Engineer: The target is a DUF695 domain-containing protein from Leptonema illini, possibly just one domain of it.

Target sequence: MGNDLSQIHITESWKVLNLQTGTTNAIVRINEGLSSIKGHPSLSNRIGIAMPLPPEISMDDLNSIEDFLFDSSEASNNRFIIAVIITAPEFREFVLYLNDPSDAIKVIENMKRKYPKWQFQYYVKSDPNWEGYSEFLR

Starting nanobody, numbered sequentially along the chain: QVQLQESGGGLVQAGGSLRLSCVASGRISDSAYMVWFRQAPGKERKFVAAIGGSIILYAESVKGRFTISRDNAKNTVHLQMNSLKPEDTAVYYCHSINFARAREYWGKGTQVTVSS

Backbone model:
Amino acid sequence: MGNDLSQIHITESWKVLNLQTGTTNAIVRINEGLSSIKGHPSLSNRIGIAMPLPPEISMDDLNSIEDFLFDSSEASNNRFIIAVIITAPEFREFVLYLNDPSDAIKVIENMKRKYPKWQFQYYVKSDPNWEGYSEFLR
Amino acid sequence: QVQLQESGGGLVQAGGSLRLSCVASGRISDSAYMVWFRQAPGKERKFVAAIGGSIILYAESVKGRFTISRDNAKNTVHLQMNSLKPEDTAVYYCHSINFARAREYWGKGTQVTVSS
Repeated sequence: MGNDLSQIHITESWKVLNLQTGTTNAIVRINEGLSSIKGHPSLSNRIGIAMPLPPEISMDDLNSIEDFLFDSSEASNNRFIIAVIITAPEFREFVLYLNDPSDAIKVIENMKRKYPKWQFQYYVKSDPNWEGYSEFLR
Repeated sequence: QVQLQESGGGLVQAGGSLRLSCVASGRISDSAYMVWFRQAPGKERKFVAAIGGSIILYAESVKGRFTISRDNAKNTVHLQMNSLKPEDTAVYYCHSINFARAREYWGKGTQVTVSS
């Protein structure tokens, strides 16, 4: 019963930031609709999921991986939430917020099994103030 | 303004090892990635390895042979390169990028030459 997040309303309001840093172009997608729940006590952990983008990876591959994560979040009744997607030429990172890291780790292990051709790594960090999200806000 | 300086390049025989270092003149934010790139003559600059927080990523061509690490006390990132091959010959560049602040720095590069 404890940390039932099914009552949290998720507003979808994705903004695209084009970050040109001289020689590097990156695209950051951030769900600004999460500002109403950032810092929620039951979403105090951050998981970053990163993958290299080798030349042979296609947009279809990338879209499939992204769909897998969003579908998994929805199927979990938002036990984890994707807040930021960073795409640089050489890698992509998904930034997630959740209560129990094991919920996303199980999904990451399923993702590795579904997409064995691609490399995935992740970190877990306590982030009760959602610093990994708010750094991207004005 | 941060300046990055690479060291540790040189000439080595195939199968050998080198350890590159990249020293930052100032503090690099925890939200920044530190990245090694390499560029062979006449080729495009290629990703080698990145460290960002606790994330470590490798290009497939170096995975298992190269190890990236960070020493925050010394503002230094290292690239341990083992089992070197002639195709690893390149100028190696240290790169810092902070996506949230849209800020990057580049080192001047260090030459690595692997002879057969």

Analyst: Every structure and binding effect here is a computed prediction, plausible but unmeasured.

Engineer: The first round gives the binder leucine in place of Tyr33 in CDR1 and histidine in place of Glu104 in CDR3. What happens?

Analyst: The starting design has no reliable docked position, so neither old residue has known contacts. The variant ranks lower. Its placement is also uncertain, leaving the drop unexplained.

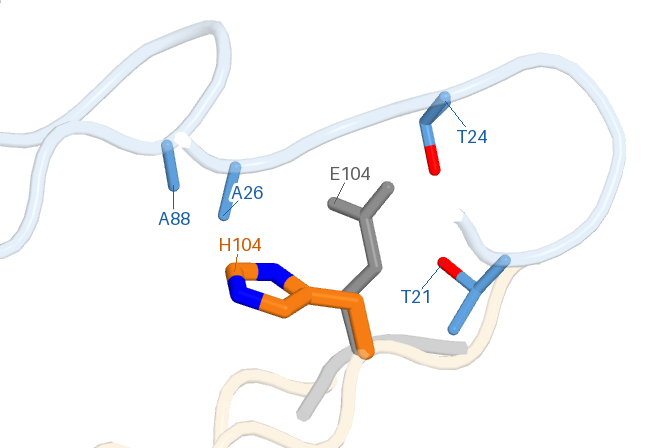
Histidine in place of Glu104 near target Thr21, Thr24 and Ala26, with the old binder overlaid on the new pose, the old side chain gray, the new one orange and target residues blue. Each close-up shows one of several predicted models, with close polar atoms joined by dashes; some don't hold up in repeat predictions, and the text doesn't count them.

Engineer: What about leucine in place of both Phe99 and Glu104, in CDR3?

Analyst: Again there are no dependable contacts to start from. The pair is predicted to be damaging, and no convincing pose emerges to show why. The starting design remains the incumbent.

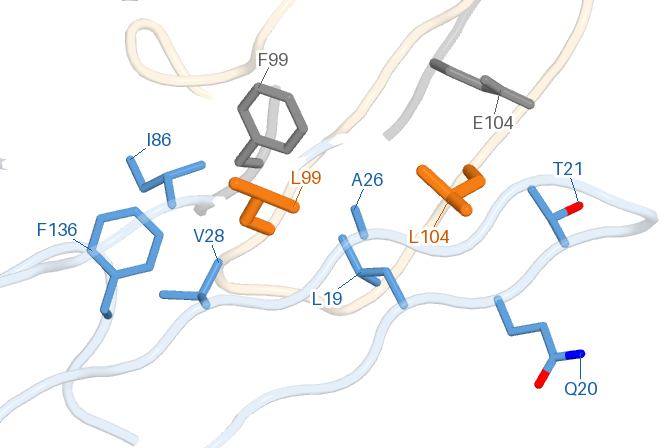
Leucines at binder positions 99 and 104, with target Leu19, Thr21, Ala26 and Ile86.

Engineer: And tryptophan in place of Tyr33, with arginine in place of Gly53 in CDR2?

Analyst: Neither old residue has an established partner. This design ranks higher and becomes the incumbent, now with a credible pose. Trp33 rests on the target's Ala50 and Phe91, while Arg53 lies against target Tyr123, despite the nearby positive charge of target Arg46. Both larger side chains plausibly cover more of the target's strands, though their contributions can't be separated.

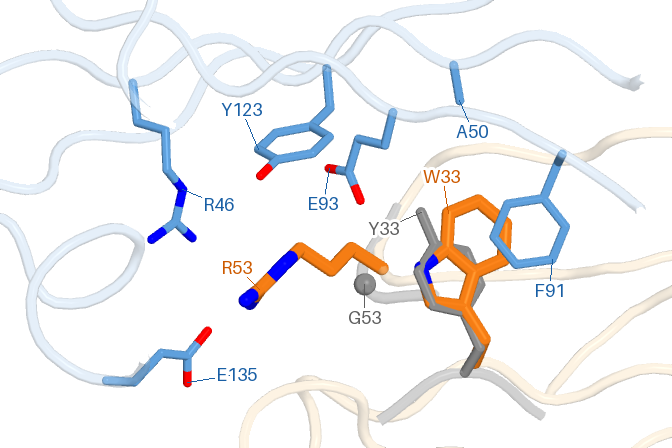
Trp33 and Arg53 with target Arg46, Ala50, Phe91 and Tyr123.

Engineer: Next is asparagine in place of Ile55 in CDR2, tyrosine in place of Phe99 and leucine in place of Glu104. What do the old residues touch?

Analyst: Ile55 contacts target Ala50, Tyr122 and Tyr123. Phe99 nestles among target Ala26, Ile86, Ala88 and Phe91, and Glu104 hydrogen-bonds to the target loop at Gly22, Thr23 and Thr24. The combination ranks lower, and the pose becomes uncertain. Any of the swaps could be responsible: two bring polar groups to greasy surfaces, and leucine's side chain cannot hydrogen-bond.

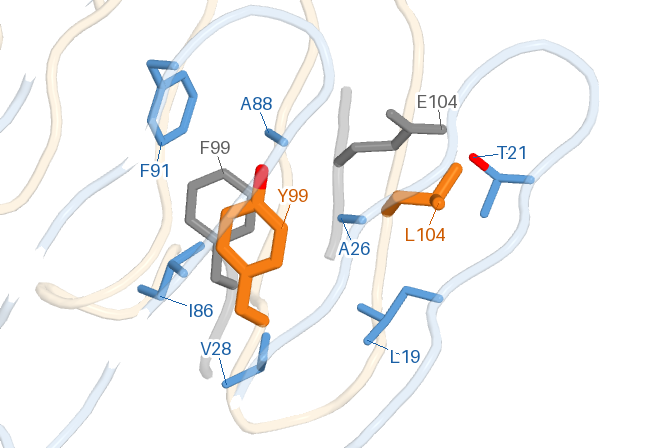
Tyr99 and Leu104 with target Thr21, Ala26, Ile86 and Phe91.

Engineer: How about histidine in place of Ala100 in CDR3, and serine in place of Glu104?

Analyst: Ala100 sits against the target's helical Glu135 and Phe136, while Glu104 holds the threonine-rich loop. These swaps are predicted to be severely damaging, with no trustworthy pose left. Histidine may crowd the helix, or serine may be too short to reach the loop.

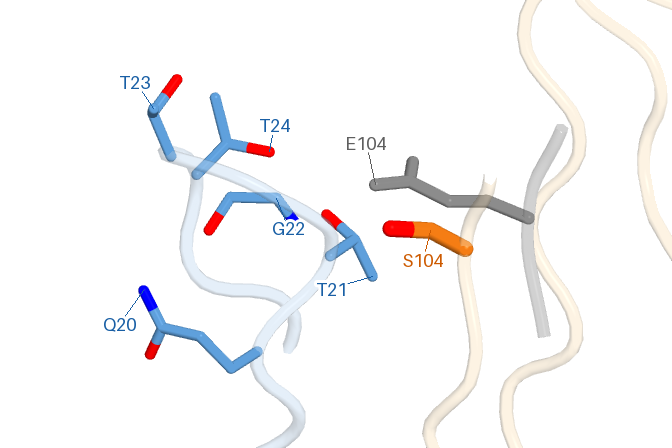
Serine in place of Glu104, with the target's Gln20 through Thr24.

Engineer: Now take tyrosine in place of Ser54 and proline in place of Ile56, both in CDR2, plus glutamate in place of Ile97 in CDR3.

Analyst: Ser54 grazes target Tyr123, Ile56 brushes target Gln119 and Gln121, and Ile97 leans on target Thr21. The set is predicted to be tolerated, ranking about level, so the incumbent stays. Tyr54 meets target Tyr123 and hydrogen-bonds to target Lys125, while Pro56 remains peripheral. Glu97, however, approaches the similarly charged target Glu90, and Phe99 shifts off target Ile86 and Phe91 toward the loop. Gains and losses may cancel.

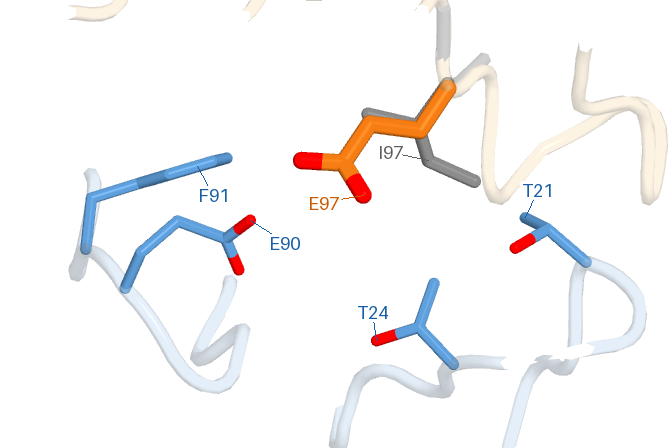
Glutamate in place of Ile97, with target Thr21, Thr24, Glu90 and Phe91.

Engineer: What of phenylalanine in place of Ile55 and serine in place of Ile97?

Analyst: Ile55 lies across target Ala50, Tyr122 and Tyr123, and Ile97 touches target Thr21. The design ranks far lower and loses its clear placement. Since position 97 accepted glutamate in the previous combination, I suspect the ring is too bulky at 55, but neither swap appears alone.

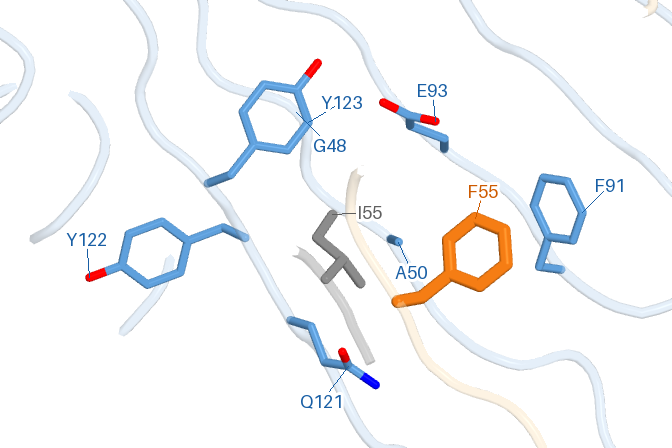
Phenylalanine in place of Ile55, with target Ala50, Phe91, Tyr122 and Tyr123.

Engineer: Suppose we have aspartate in place of Ser31 in CDR1 and leucine in place of Tyr58 in CDR2.

Analyst: Ser31 only skims target Glu135, and Tyr58 makes a backbone hydrogen bond to target Gln119. The pair is predicted to be advantageous and is carried forward. Asp31 forms a salt bridge with target Arg46, while Leu58 hardly reaches Gln119. Elsewhere, Trp33 gains a hydrogen bond to target Glu93, Arg53 reaches target Lys125, and Phe99 meets target Phe136. The new charge pairing is a likely contributor.

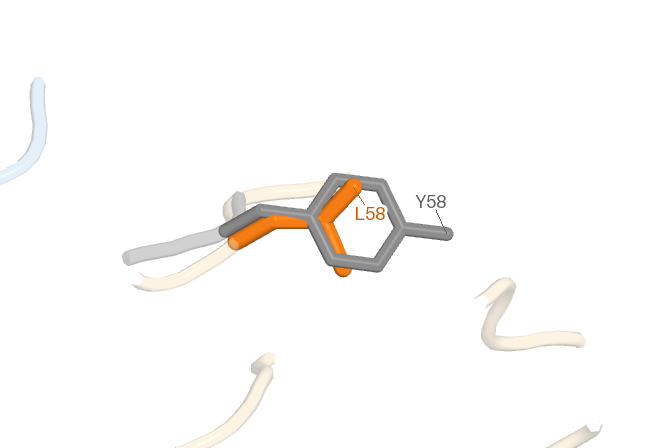
Leucine in place of Tyr58, with no target residue near enough to draw.

Engineer: Then lysine in place of Ile56, and tyrosine back in place of Leu58?

Analyst: Both old residues are marginal, Ile56 near target Gln119 and Gln121, and Leu58 near Gln119. The result ranks higher, making it the incumbent. Lys56 just brushes Gln121, and Tyr58 grazes target Pro52 and Gln119. Meanwhile, Leu57 loses its packing against Pro52, and Ala100 loses a backbone hydrogen bond to target Arg138. These contacts don't explain the gain.

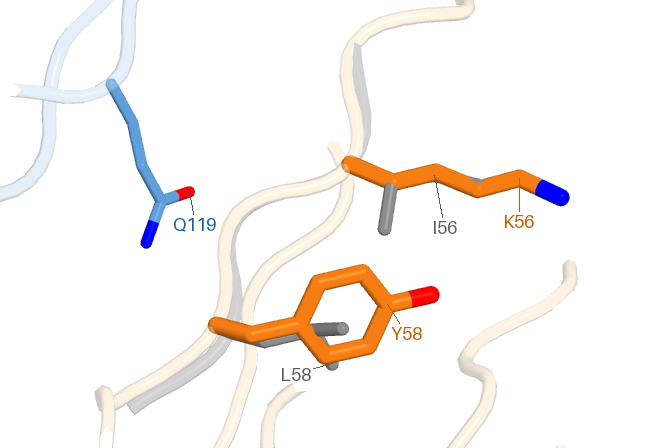
Lys56 and Tyr58 with target Gln119.

Engineer: What does lysine in place of the binder's Gly52, in CDR2, do by itself?

Analyst: The glycine makes only glancing contact with target Tyr123. This swap is predicted to be strongly advantageous, and it is kept. Lys52 packs against target Tyr123 and Glu93 and forms a salt bridge with that glutamate. Ser54 also gains a hydrogen bond to the backbone of target Tyr122. The credit belongs to lysine, which probably fills empty space and pairs charges well enough to outweigh repulsion from nearby target Arg46.

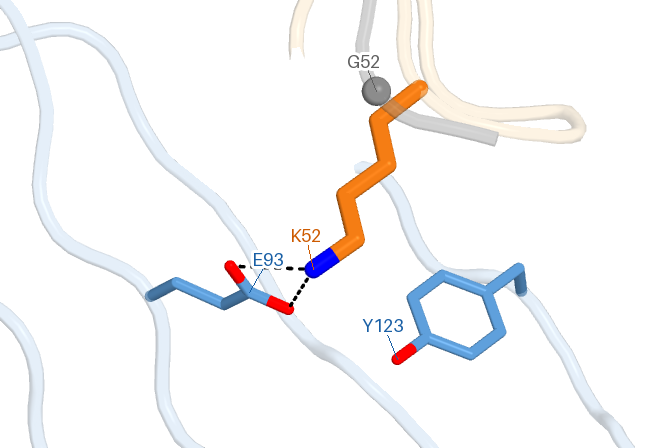
Lysine in place of Gly52, with target Glu93 and Tyr123.

Engineer: And asparagine in place of both Lys52 and Tyr58?

Analyst: Lys52 has that packing and salt bridge, and in the incumbent Tyr58 again makes its backbone hydrogen bond to target Gln119. The variant ranks lower. Asn52 scarcely reaches target Glu93 or Tyr123, and Asn58 loses the hydrogen bond, although the binder's Ala50 now touches target Phe91. The drop fits a need for length and positive charge at 52, though position 58 may share the blame.

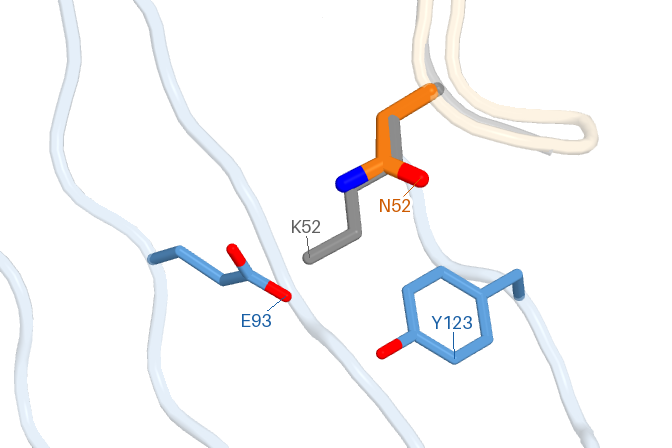
Asparagine in place of Lys52, with target Glu93 and Tyr123.

Engineer: How does the design fare with tyrosine in place of Trp33 and isoleucine in place of Leu57 in CDR2?

Analyst: Trp33 covers target Ala50, Phe91 and Glu93, hydrogen-bonding to the last. Leu57 spans target Ala50, Met51, Pro52, Phe91 and Gln121. The prediction is that these swaps are damaging, so the incumbent holds. Tyr33 keeps Phe91 and the hydrogen bond, Ile57 keeps only Pro52 and Phe91, and Tyr58 loses its backbone bond. Neither new residue covers target Ala50, suggesting a looser fit.

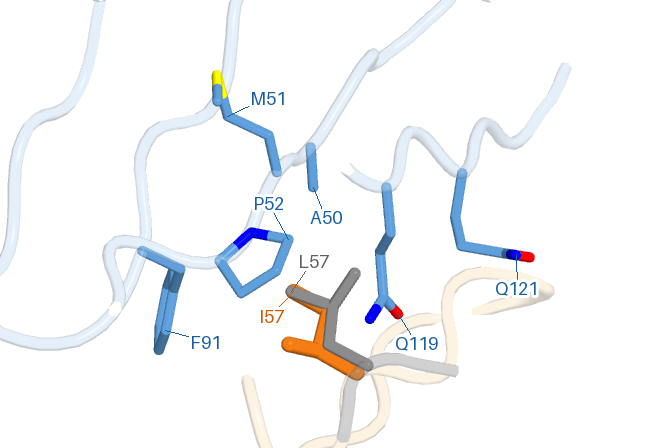
Isoleucine in place of Leu57, with target Ala50, Met51, Pro52, Phe91 and Gln121.

Engineer: Consider alanine in place of Ser54, with histidine in place of Asn98 and glutamate in place of Arg103 in CDR3.

Analyst: Ser54 hydrogen-bonds to the backbone of target Tyr122, Asn98 has no persistent partner, and Arg103 grazes target Thr21. Together the swaps rank higher, and all join the incumbent. Ala54 trades the hydrogen bond for packing on target Tyr123, His98 brushes target Glu135, and Glu103 makes no lasting contact. A methyl group may suit that aromatic surface, but these small differences don't establish the cause.

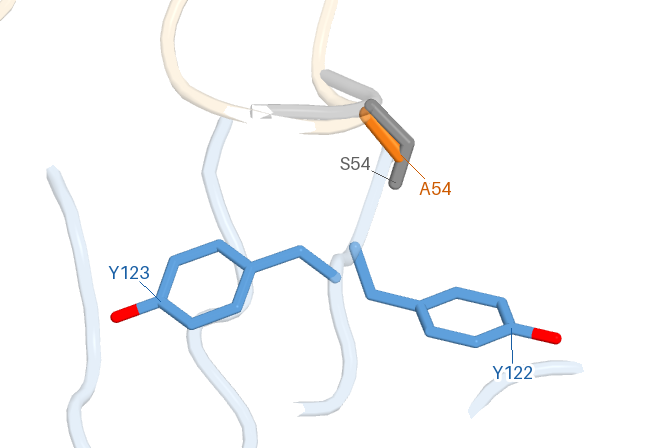
Alanine in place of Ser54, with target Tyr122 and Tyr123.

Engineer: What about glycine in place of Arg53, tyrosine in place of Lys56 and alanine in place of Phe99?

Analyst: Arg53 lies along target Tyr123 and Lys125, Lys56 skirts target Gln119 and Gln121, and Phe99 fills the hydrophobic patch around target Ile86. This combination ranks much lower and is dropped. Gly53 loses contact, Ala99 retains only target Phe136, and the packing of Trp33, Lys52 and Ala54 thins. Tyr56 gains packing and a backbone hydrogen bond with Gln121, and Asp31 pairs with Lys125, but apparently these cannot make up for removing two large side chains.

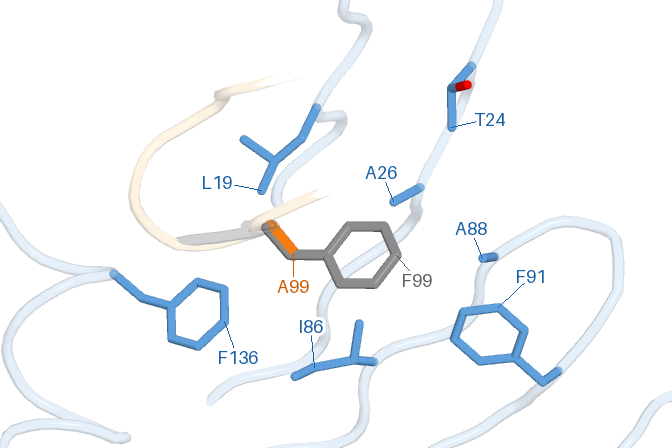
Alanine in place of Phe99, with target Ala26, Ile86, Ala88, Phe91 and Phe136.

Engineer: And serine in place of Ala32 in CDR1, with tyrosine in place of both Trp33 and Arg53?

Analyst: Ala32 has no regular contact. Trp33 sits on target Ala50, Phe91 and Glu93, and Arg53 on target Tyr123 and Lys125, close to the positive charges of Lys125 and Arg46. The swaps are predicted to be tolerated, with roughly equal rank, so the incumbent is unchanged. Ser32 stays off the target, Tyr33 loses Ala50 but keeps the Glu93 hydrogen bond, and Tyr53 preserves the packing without the repulsion. That relief may be offset as Asp31 nears target Glu135 and Lys52 and Ala54 lose some packing. Tyrosine can evidently serve at 33 here, hinting that Ile57 contributed to the earlier drop.

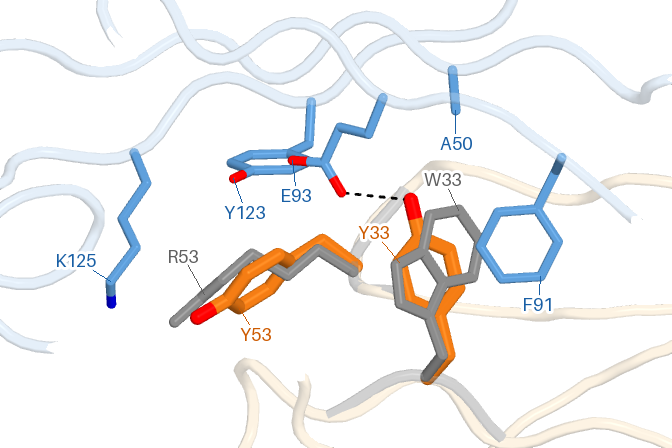
Tyr33 and Tyr53 with target Ala50, Phe91, Glu93, Tyr123 and Lys125.

Engineer: Which design comes out on top overall?

Analyst: The incumbent from round thirteen, which ranks far higher than the start and has a confidently predicted interface. It carries Asp31, Trp33, Lys52, Arg53, Ala54, Lys56, His98 and Glu103, with Tyr58 restored.

Its sequence: QVQLQESGGGLVQAGGSLRLSCVASGRISDDAWMVWFRQAPGKERKFVAAIKRAIKLYAESVKGRFTISRDNAKNTVHLQMNSLKPEDTAVYYCHSIHFARAEEYWGKGTQVTVSS

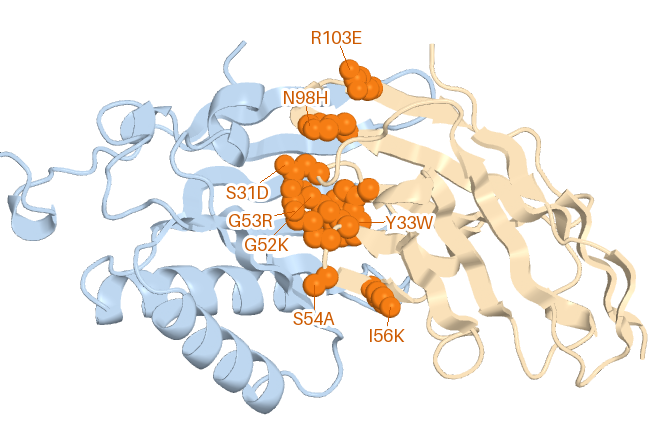
The final complex, with the target pale blue, the binder pale orange and side chains that differ from the start as orange spheres.

Engineer: So what does this target want from a binder?

Analyst: The predictions favor hydrophobic coverage of its strands, bordered by matched charges. Binder position 33 suits a hydrogen-bonding aromatic over target Phe91 and Glu93. Ile55 and Leu57 cover the area around target Ala50, and Phe99 fills the patch at target Ile86. Position 53 appears to need bulk against target Tyr123 more than charge.

The clearest preference is lysine at 52, paired with target Glu93. Asp31 pairs with target Arg46, Arg101 with target Glu135, and Glu104 hydrogen-bonds to the threonine-rich loop. In the framework, Phe37 and Phe47 rest on target Glu90, and Trp106 hydrogen-bonds to target Thr23.

The predictions discourage shortening Lys52, stripping the side chains at 53 and 99, reshaping Ile55 or Leu57, enlarging Ala100 and replacing Glu104, though each of those warnings comes from swaps made in combination.